# Mutations in a nanobody directed at a colicin D immunity protein domain

The target was a colicin D immunity protein domain-containing protein from Actinomycetes.

Target sequence: MSVLERYRSLLCEEYGEELTTRIFDDPAFLNFVAEMHELEGGELDGVACEVAFHLVEHLDDNPGDSANDAYAELRRRLHPRGSA

Starting nanobody, numbered sequentially along the chain: EVQLVESGGGLVQAGGSLRLSCVASGIDIEDERMAWYRQPPGNERDWVATIHRDRTLYADSVKGRFTVSRDNAKNTLYLQMNSLEPEDTATYYCWDLYERIWGQGTLVTVSS

Structure prediction before any mutation:
Amino acid sequence: MSVLERYRSLLCEEYGEELTTRIFDDPAFLNFVAEMHELEGGELDGVACEVAFHLVEHLDDNPGDSANDAYAELRRRLHPRGSA
Amino acid sequence: EVQLVESGGGLVQAGGSLRLSCVASGIDIEDERMAWYRQPPGNERDWVATIHRDRTLYADSVKGRFTVSRDNAKNTLYLQMNSLEPEDTATYYCWDLYERIWGQGTLVTVSS
């Protein structure tokens, strides 16, 4: 079982299948993770896991929000790079 | 400059305990999404635990044995490791998602 599959299972257990599936089965999820990975480097599965946790947590805290709202919120949380 | 610096690694016998520290500078960790990862010798970096505000999540392999916590006054993230097994041998890394940075790592060796 891949790291991402293990993480999906843990998020399903913690937040329920519906919220988790909404993120993991969203066609835009992998594209968003790839974008984050290009910005950060490092291991793709690690980036994907932390991004997924953030997004699922956001939907749990904000039941009316879409996956796209969660992506936008994460983008706003990211600290600027290269300031000064 | 933002930095994460891990410490507390070392050699410990199976069944023992160890507490790792990750001291942050250049940012306030209170609202950060932070995690511990580990990289066993010759293997990929693997997720251990994540903390954000009052929410925590643990990998099944460490659940019940490891506890992530933080001390906002000291700007430090902790990983308390109990009932250590040889399979816990790895370099442990601190990670901040919003800053997108890793620490340099601290080596934990668990002998049988």
């Amino acid at each position: 079982m891949s790291v991402l599959e293990r993480y999906r299972s843990l998020l399903c257990e913690e937040y329920g299948e519906e919220l988790t599936t909404r993120i993991f089965d969203d066609p835009a999820f992998l594209n968003f993770v790839a974008e984050m990975h290009e910005l950060e480097g490092g291991e793709l599965d690690g980036v994907a896991c932390e991004v997924a946790f953030h997004l699922v947590e956001h939907l749990d805290d904000n039941p009316g929000d879409s996956a796209n709202d969660a992506y936008a919120e994460l983008r706003r949380r990211l600290h600027p790079r290269g300031s000064a | 400059e933002v930095q994460l610096v891990e410490s507390g690694g070392g050699l410990v016998q199976a069944g023992g305990s160890l507490r790792l520290s990750c001291v942050a500078s250049g940012i306030d960790i209170e609202d950060e999404r932070m995690a511990w990862y580990r990289q066993p010798p010759g293997n990929e970096r693997d997720w251990v635990a994540t903390i954000h505000r009052d929410r925590t999540l643990y990998a099944d392999s460490v659940k019940g044995r490891f506890t992530v916590s933080r001390d906002n006054a000291k700007n430090t993230l902790y990983l308390q490791m109990n009932s250590l097994e040889p399979e816990d041998t790895a370099t442990y890394y601190c990670w901040d998602l919003y800053e997108r940075i890793w620490g340099q790592g601290t080596l934990v060796t668990v002998s049988s």

All structures and changes in binding described here were computed from predicted interfaces, and none was measured.

## Round 1: R100K

In CDR3, R100 lay against target E40, L78 and R81, with hydrogen bonds to the backbone of H79 and to R81. The binder with R100K was predicted to underperform the parent sequence, here the starting design. Lysine kept E40 and L78, bonding to the latter's backbone, but lost H79 and R81, while binder E32 also released H79. Positive charge alone apparently could not replace arginine's contacts.

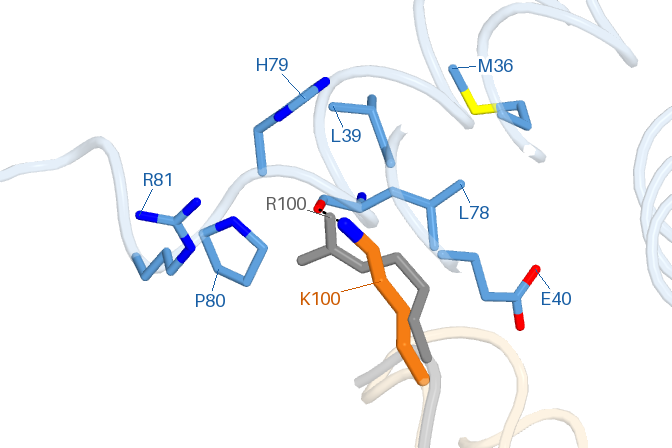
R100K near target E40, L78, H79 and R81, with the old side chain gray, the new one orange and target residues blue. Throughout, dashed lines are the polar contacts of just the one model drawn; the description keeps to bonds found in a majority of the models.

## Round 2: R55V

R55, in CDR2, formed salt bridges with target E57, D60 and D61 and a hydrogen bond with Y15. With R55V, the modelled complex seemed more loosely bound. The binder adopted a different pose, in which valine touched only target L10. A short, uncharged side chain probably could not anchor the loop to this acidic patch.

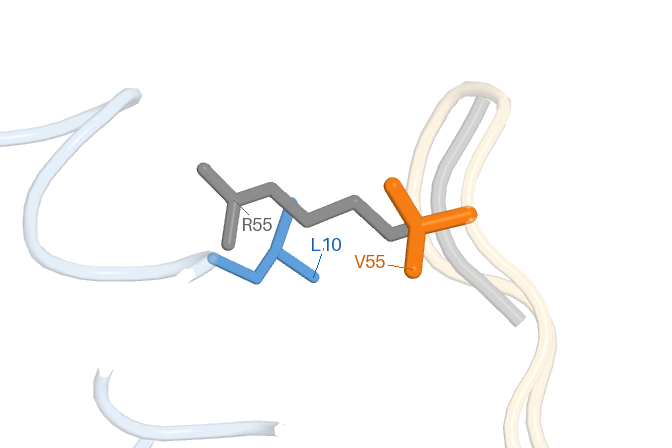
R55V beside target L10, with the old binder laid onto the new pose.

## Round 3: R55T and R100I

These mutations replaced the binder arginines that engaged the target's acidic patch and its L78–R81 loop, respectively. Predicted target engagement fell far below that of the parent sequence, and no reliable pose emerged. Losing the salt bridges of R55 plausibly contributed, although the two effects could not be separated.

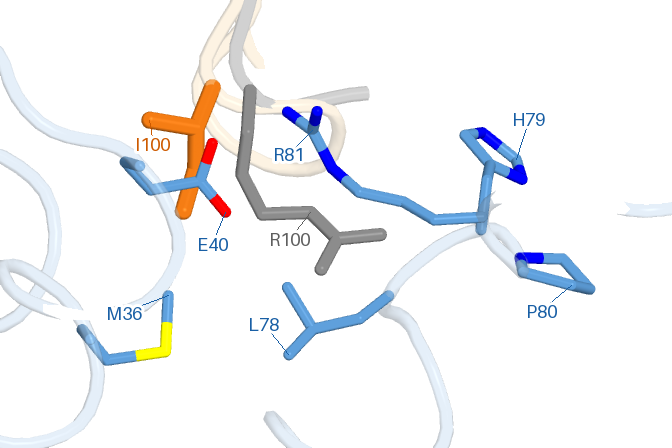
R100I on the parent's pose, near target M36, E40, L78 and H79.

## Round 4: R55Y and Y98D

Alongside another replacement of R55, this round altered Y98 in CDR3, which hydrogen-bonded to target H54 and R77, rested on L74 and paired backbones with H79. The variant was predicted to hold the target much less firmly and could not be placed with confidence. Tyrosine lacks arginine's charge and aspartate lacks tyrosine's broad ring, so either mutation may have been responsible.

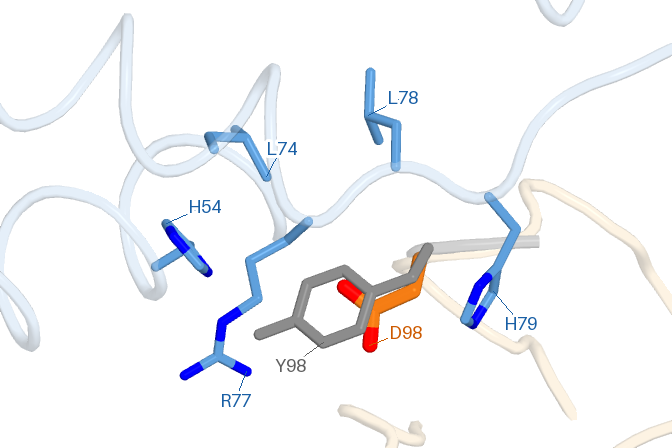
Y98D on the parent's pose, near target H54, L74, R77 and H79.

## Round 5: A35R

A35, in CDR1, only grazed target E50. In the calculations, A35R looked like a major downgrade, with no dependable pose. Although arginine could in principle pair with that glutamate, there was probably too little room for it.

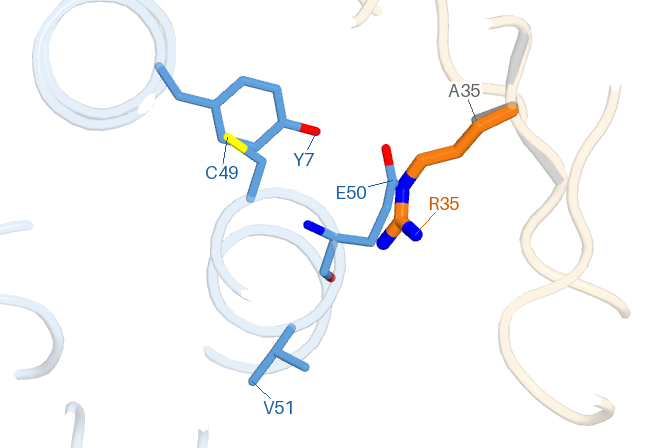
A35R on the parent's pose, near target Y7, C49, E50 and V51.

## Round 6: E32Q

E32, in CDR1, leaned on target H79 and hydrogen-bonded to it. The predicted interaction was essentially unaffected by E32Q, and the parent sequence was retained. Glutamine made no persistent target contact, but binder E99 gained a hydrogen bond to H79, which may have compensated.

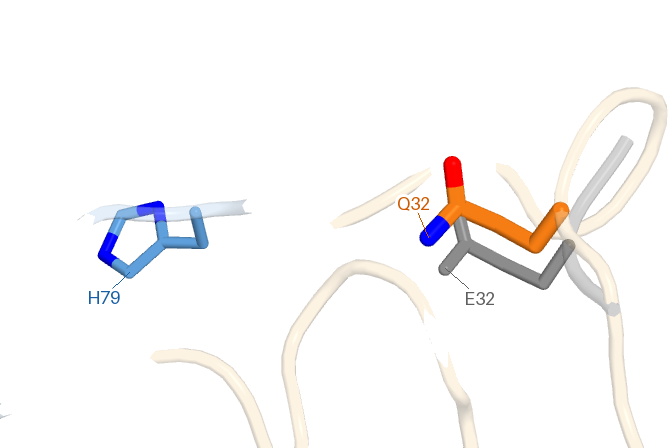
E32Q beside target H79.

## Round 7: T50P and E99A

In CDR2, T50 hydrogen-bonded to target E50 and touched F53, while E99 in CDR3 rested against target H79. The double mutant was predicted to outbind the parent sequence, and both mutations were carried forward.

Proline gave up the hydrogen bond and nestled against target Y7 and F53, whereas alanine scarcely reached H79. Binder W47 traded its hydrogen bond to target E50 for one to the backbone of V3. A nonpolar ring may have suited the aromatic surface better than a hydroxyl group, but neither mutation was tested alone.

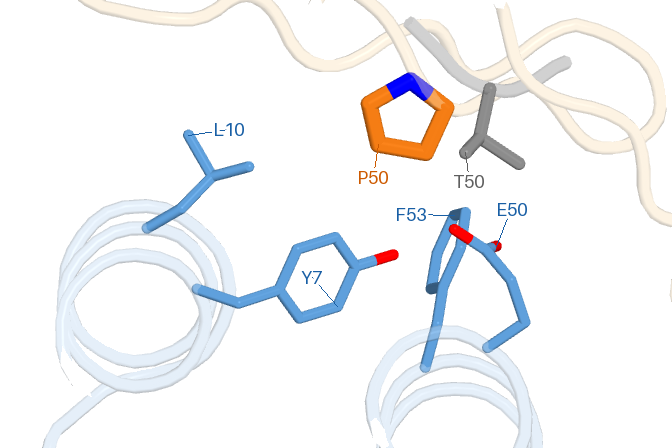
T50P among target Y7, L10, E50 and F53.

## Round 8: D31N and E32R

In CDR1, D31 made a backbone hydrogen bond to target R77, and E32 bonded to H79. With D31N and E32R, the predicted complex seemed far more loosely bound. Neither new residue kept a steady contact, and binder I27 also left H79. Making the loop more positive near target R77 may have been unfavorable.

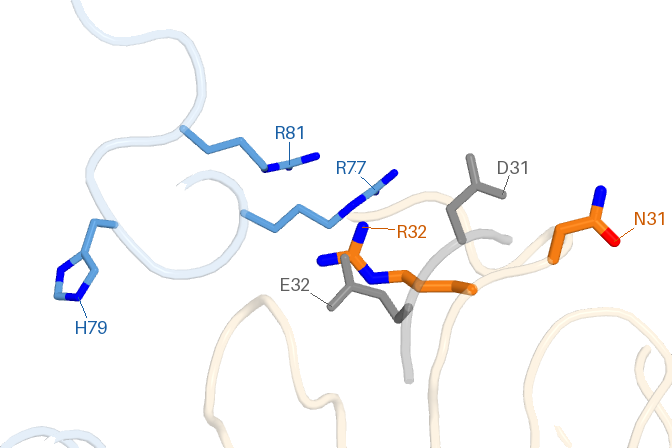
D31N and E32R near target R77, H79 and R81.

## Round 9: R100L

R100 now touched target M36, L78 and R81, formed a salt bridge with E40 and bonded to the backbone of H79, but its charge lay close to that of R81. R100L improved predicted target engagement and became part of the parent sequence.

Leucine settled against target M36, L39 and E40. Nonpolar packing and relief from repulsion probably outweighed the lost polar bonds. This would also fit round 1, where lysine gave up contacts while remaining charged.

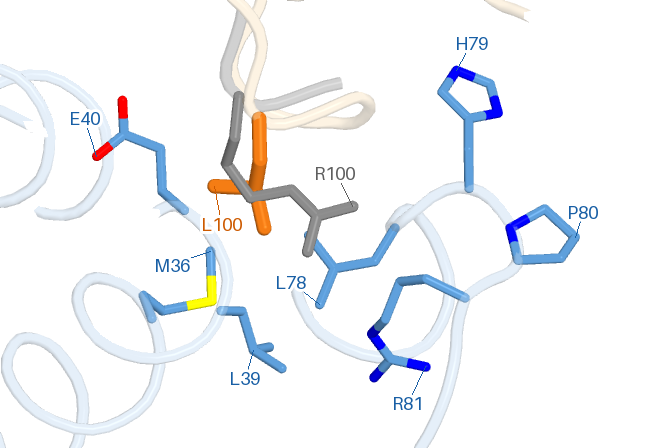
R100L among target M36, L39, E40, L78 and R81.

## Round 10: L97F and L100K

In CDR3, L97 lay against target E50 and V51, and L100 against M36, L39 and E40. With both replaced, the binder was predicted to hold the target far less firmly. Phenylalanine exchanged V51 for L78, lysine retained only E40, and binder I27, D31 and E32 lost contacts with the target. Returning a charge to the nonpolar site probably hurt, though phenylalanine may have shared the cost.

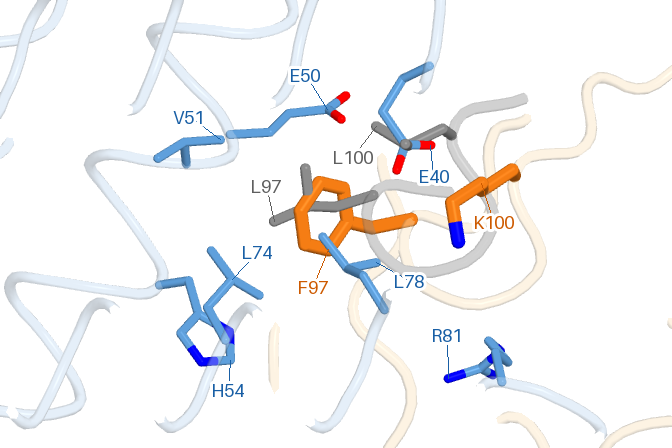
L97F and L100K near target E40, E50, V51 and L78.

## Round 11: E32V and A99L

Both binder positions faced target H79, which E32 hydrogen-bonded and A99 merely brushed. Computationally, the pair proved a large step down. Leucine reached H79, but valine made no lasting contact; binder I27 also lost H79, and L100 lost target L39. Added bulk at position 99 may have disturbed its neighbors, although its effect was not isolated.

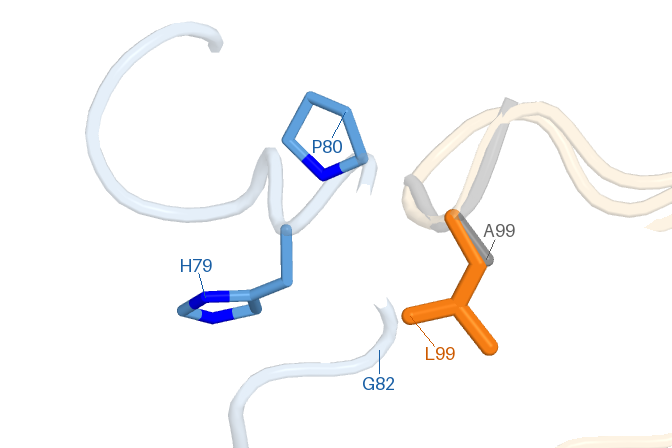
A99L near target H79, P80 and G82.

## Round 12: R55Y and Y98I

Binder R55 now formed a salt bridge with target E14 and touched Y15 and F53, while Y98 contacted H54, L74, R77 and H79. The predicted interaction suffered severely, and no credible pose was found. Isoleucine, like aspartate earlier, did not rescue a variant carrying R55Y, so the importance of Y98 itself remained unresolved.

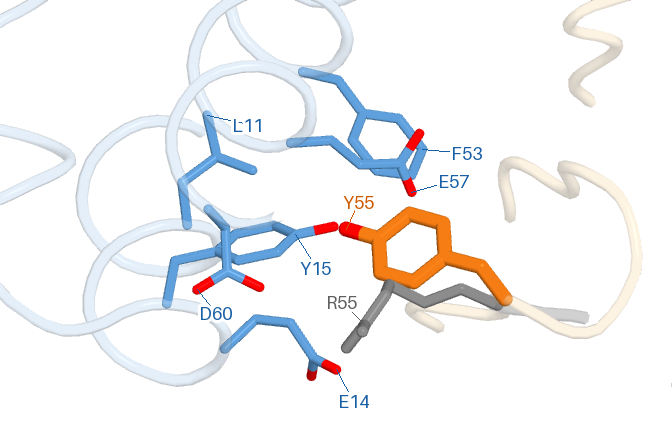
R55Y on the parent's pose, near target E14, Y15, F53 and E57.

## Round 13: P50L and L100D

Binder P50 sat against target Y7, E50 and F53, and L100 against M36, L39 and E40. The double mutant was predicted to underperform the parent sequence by a wide margin, and its placement was uncertain. Aspartate would bring a negative charge beside target E40, while leucine might crowd the space that proline occupied.

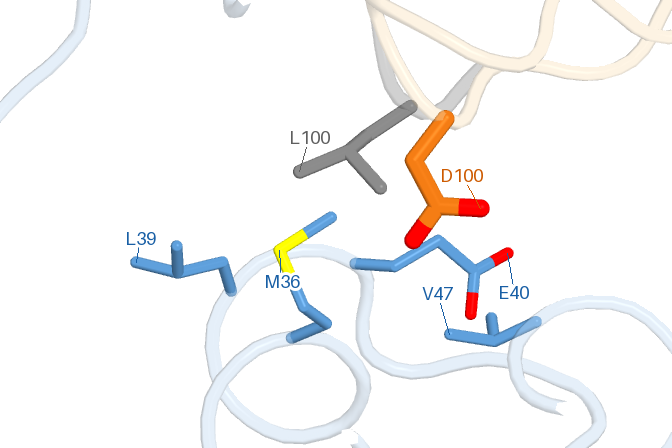
L100D on the parent's pose, near target M36, L39, E40 and V47.

## Round 14: E32H and A99D

These mutations again replaced binder E32, hydrogen-bonded to target H79, and A99, at the edge of that histidine. The modelled complex seemed less tightly bound. Aspartate gained a hydrogen bond to H79, but H32 found no stable partner. As in round 11, binder I27 lost H79 and L100 lost target L39, losses that the new bond apparently did not offset.

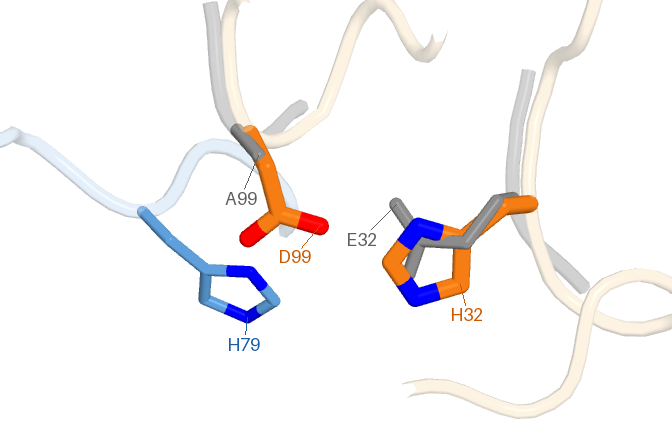
E32H and A99D beside target H79.

## Round 15: R33L

R33, in CDR1, lay across target F53 and H54 and formed a salt bridge with E57. Predicted target engagement rose with R33L, which was carried forward. Leucine kept F53 and H54 and added E50, while binder A35 and P50 gained contacts with target E50 and L10, respectively. Closer nonpolar packing against this helix was probably worth more than the salt bridge.

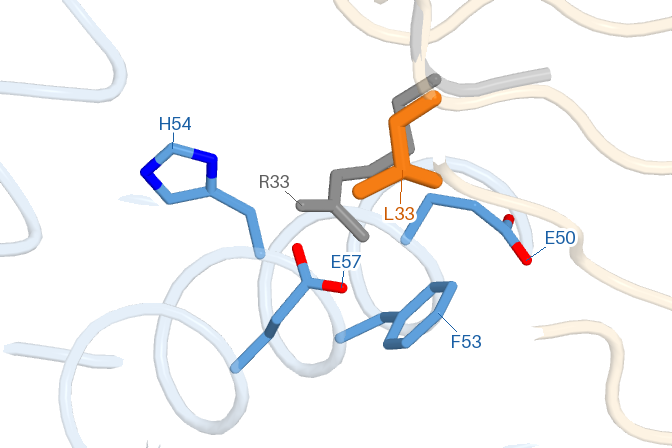
R33L against target E50, F53, H54 and E57.

## Round 16: L97F

Binder L97, which contacted target E50 and V51, was here mutated alone. With L97F, the binder was predicted to hold the target less firmly, and leucine was retained. Phenylalanine kept those contacts and reached target L74, but binder A35 and P50 lost the contacts gained in round 15. The larger ring may have loosened the fit elsewhere.

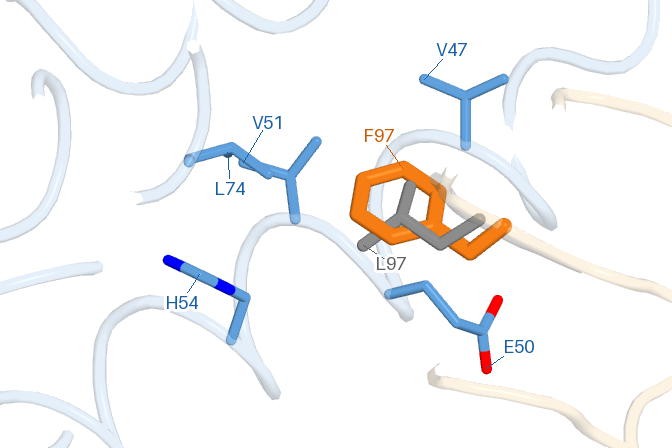
L97F among target V47, E50, V51, H54 and L74.

## The resulting design

The best design overall carried R33L, T50P, E99A and R100L. Its interface was modelled with confidence, and it was predicted to bind far better than the starting nanobody.

Final sequence: EVQLVESGGGLVQAGGSLRLSCVASGIDIEDELMAWYRQPPGNERDWVAPIHRDRTLYADSVKGRFTVSRDNAKNTLYLQMNSLEPEDTATYYCWDLYALIWGQGTLVTVSS

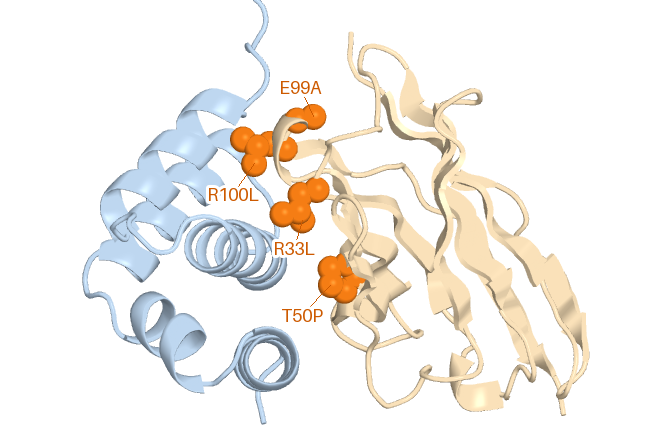
The final complex, with the target pale blue, the binder pale orange and mutated side chains as orange spheres.

## What the predictions favored

The predictions favored moderately sized nonpolar side chains against the target's helices: leucine at binder position 33 on F53 and H54, at 97 on E50 and V51, and at 100 near L39 and E40. Proline at 50, against target Y7, L10 and F53, was favored together with alanine at 99.

Polar anchors surrounded this packing. Binder R55 engaged target E14, Y15 and E57, and every variant lacking it fared worse. Binder Y98 linked target H54, R77 and H79, although it was never mutated alone. Binder Y37 and W95, which bonded to target E50, and W47, which covered Y7 and L10, were never varied.

The predictions argued against arginine at binder position 35, phenylalanine at 97, and lysine or, less certainly, aspartate at 100. Position 32 tolerated glutamine, but arginine, valine and histidine each fared worse in combination with another mutation.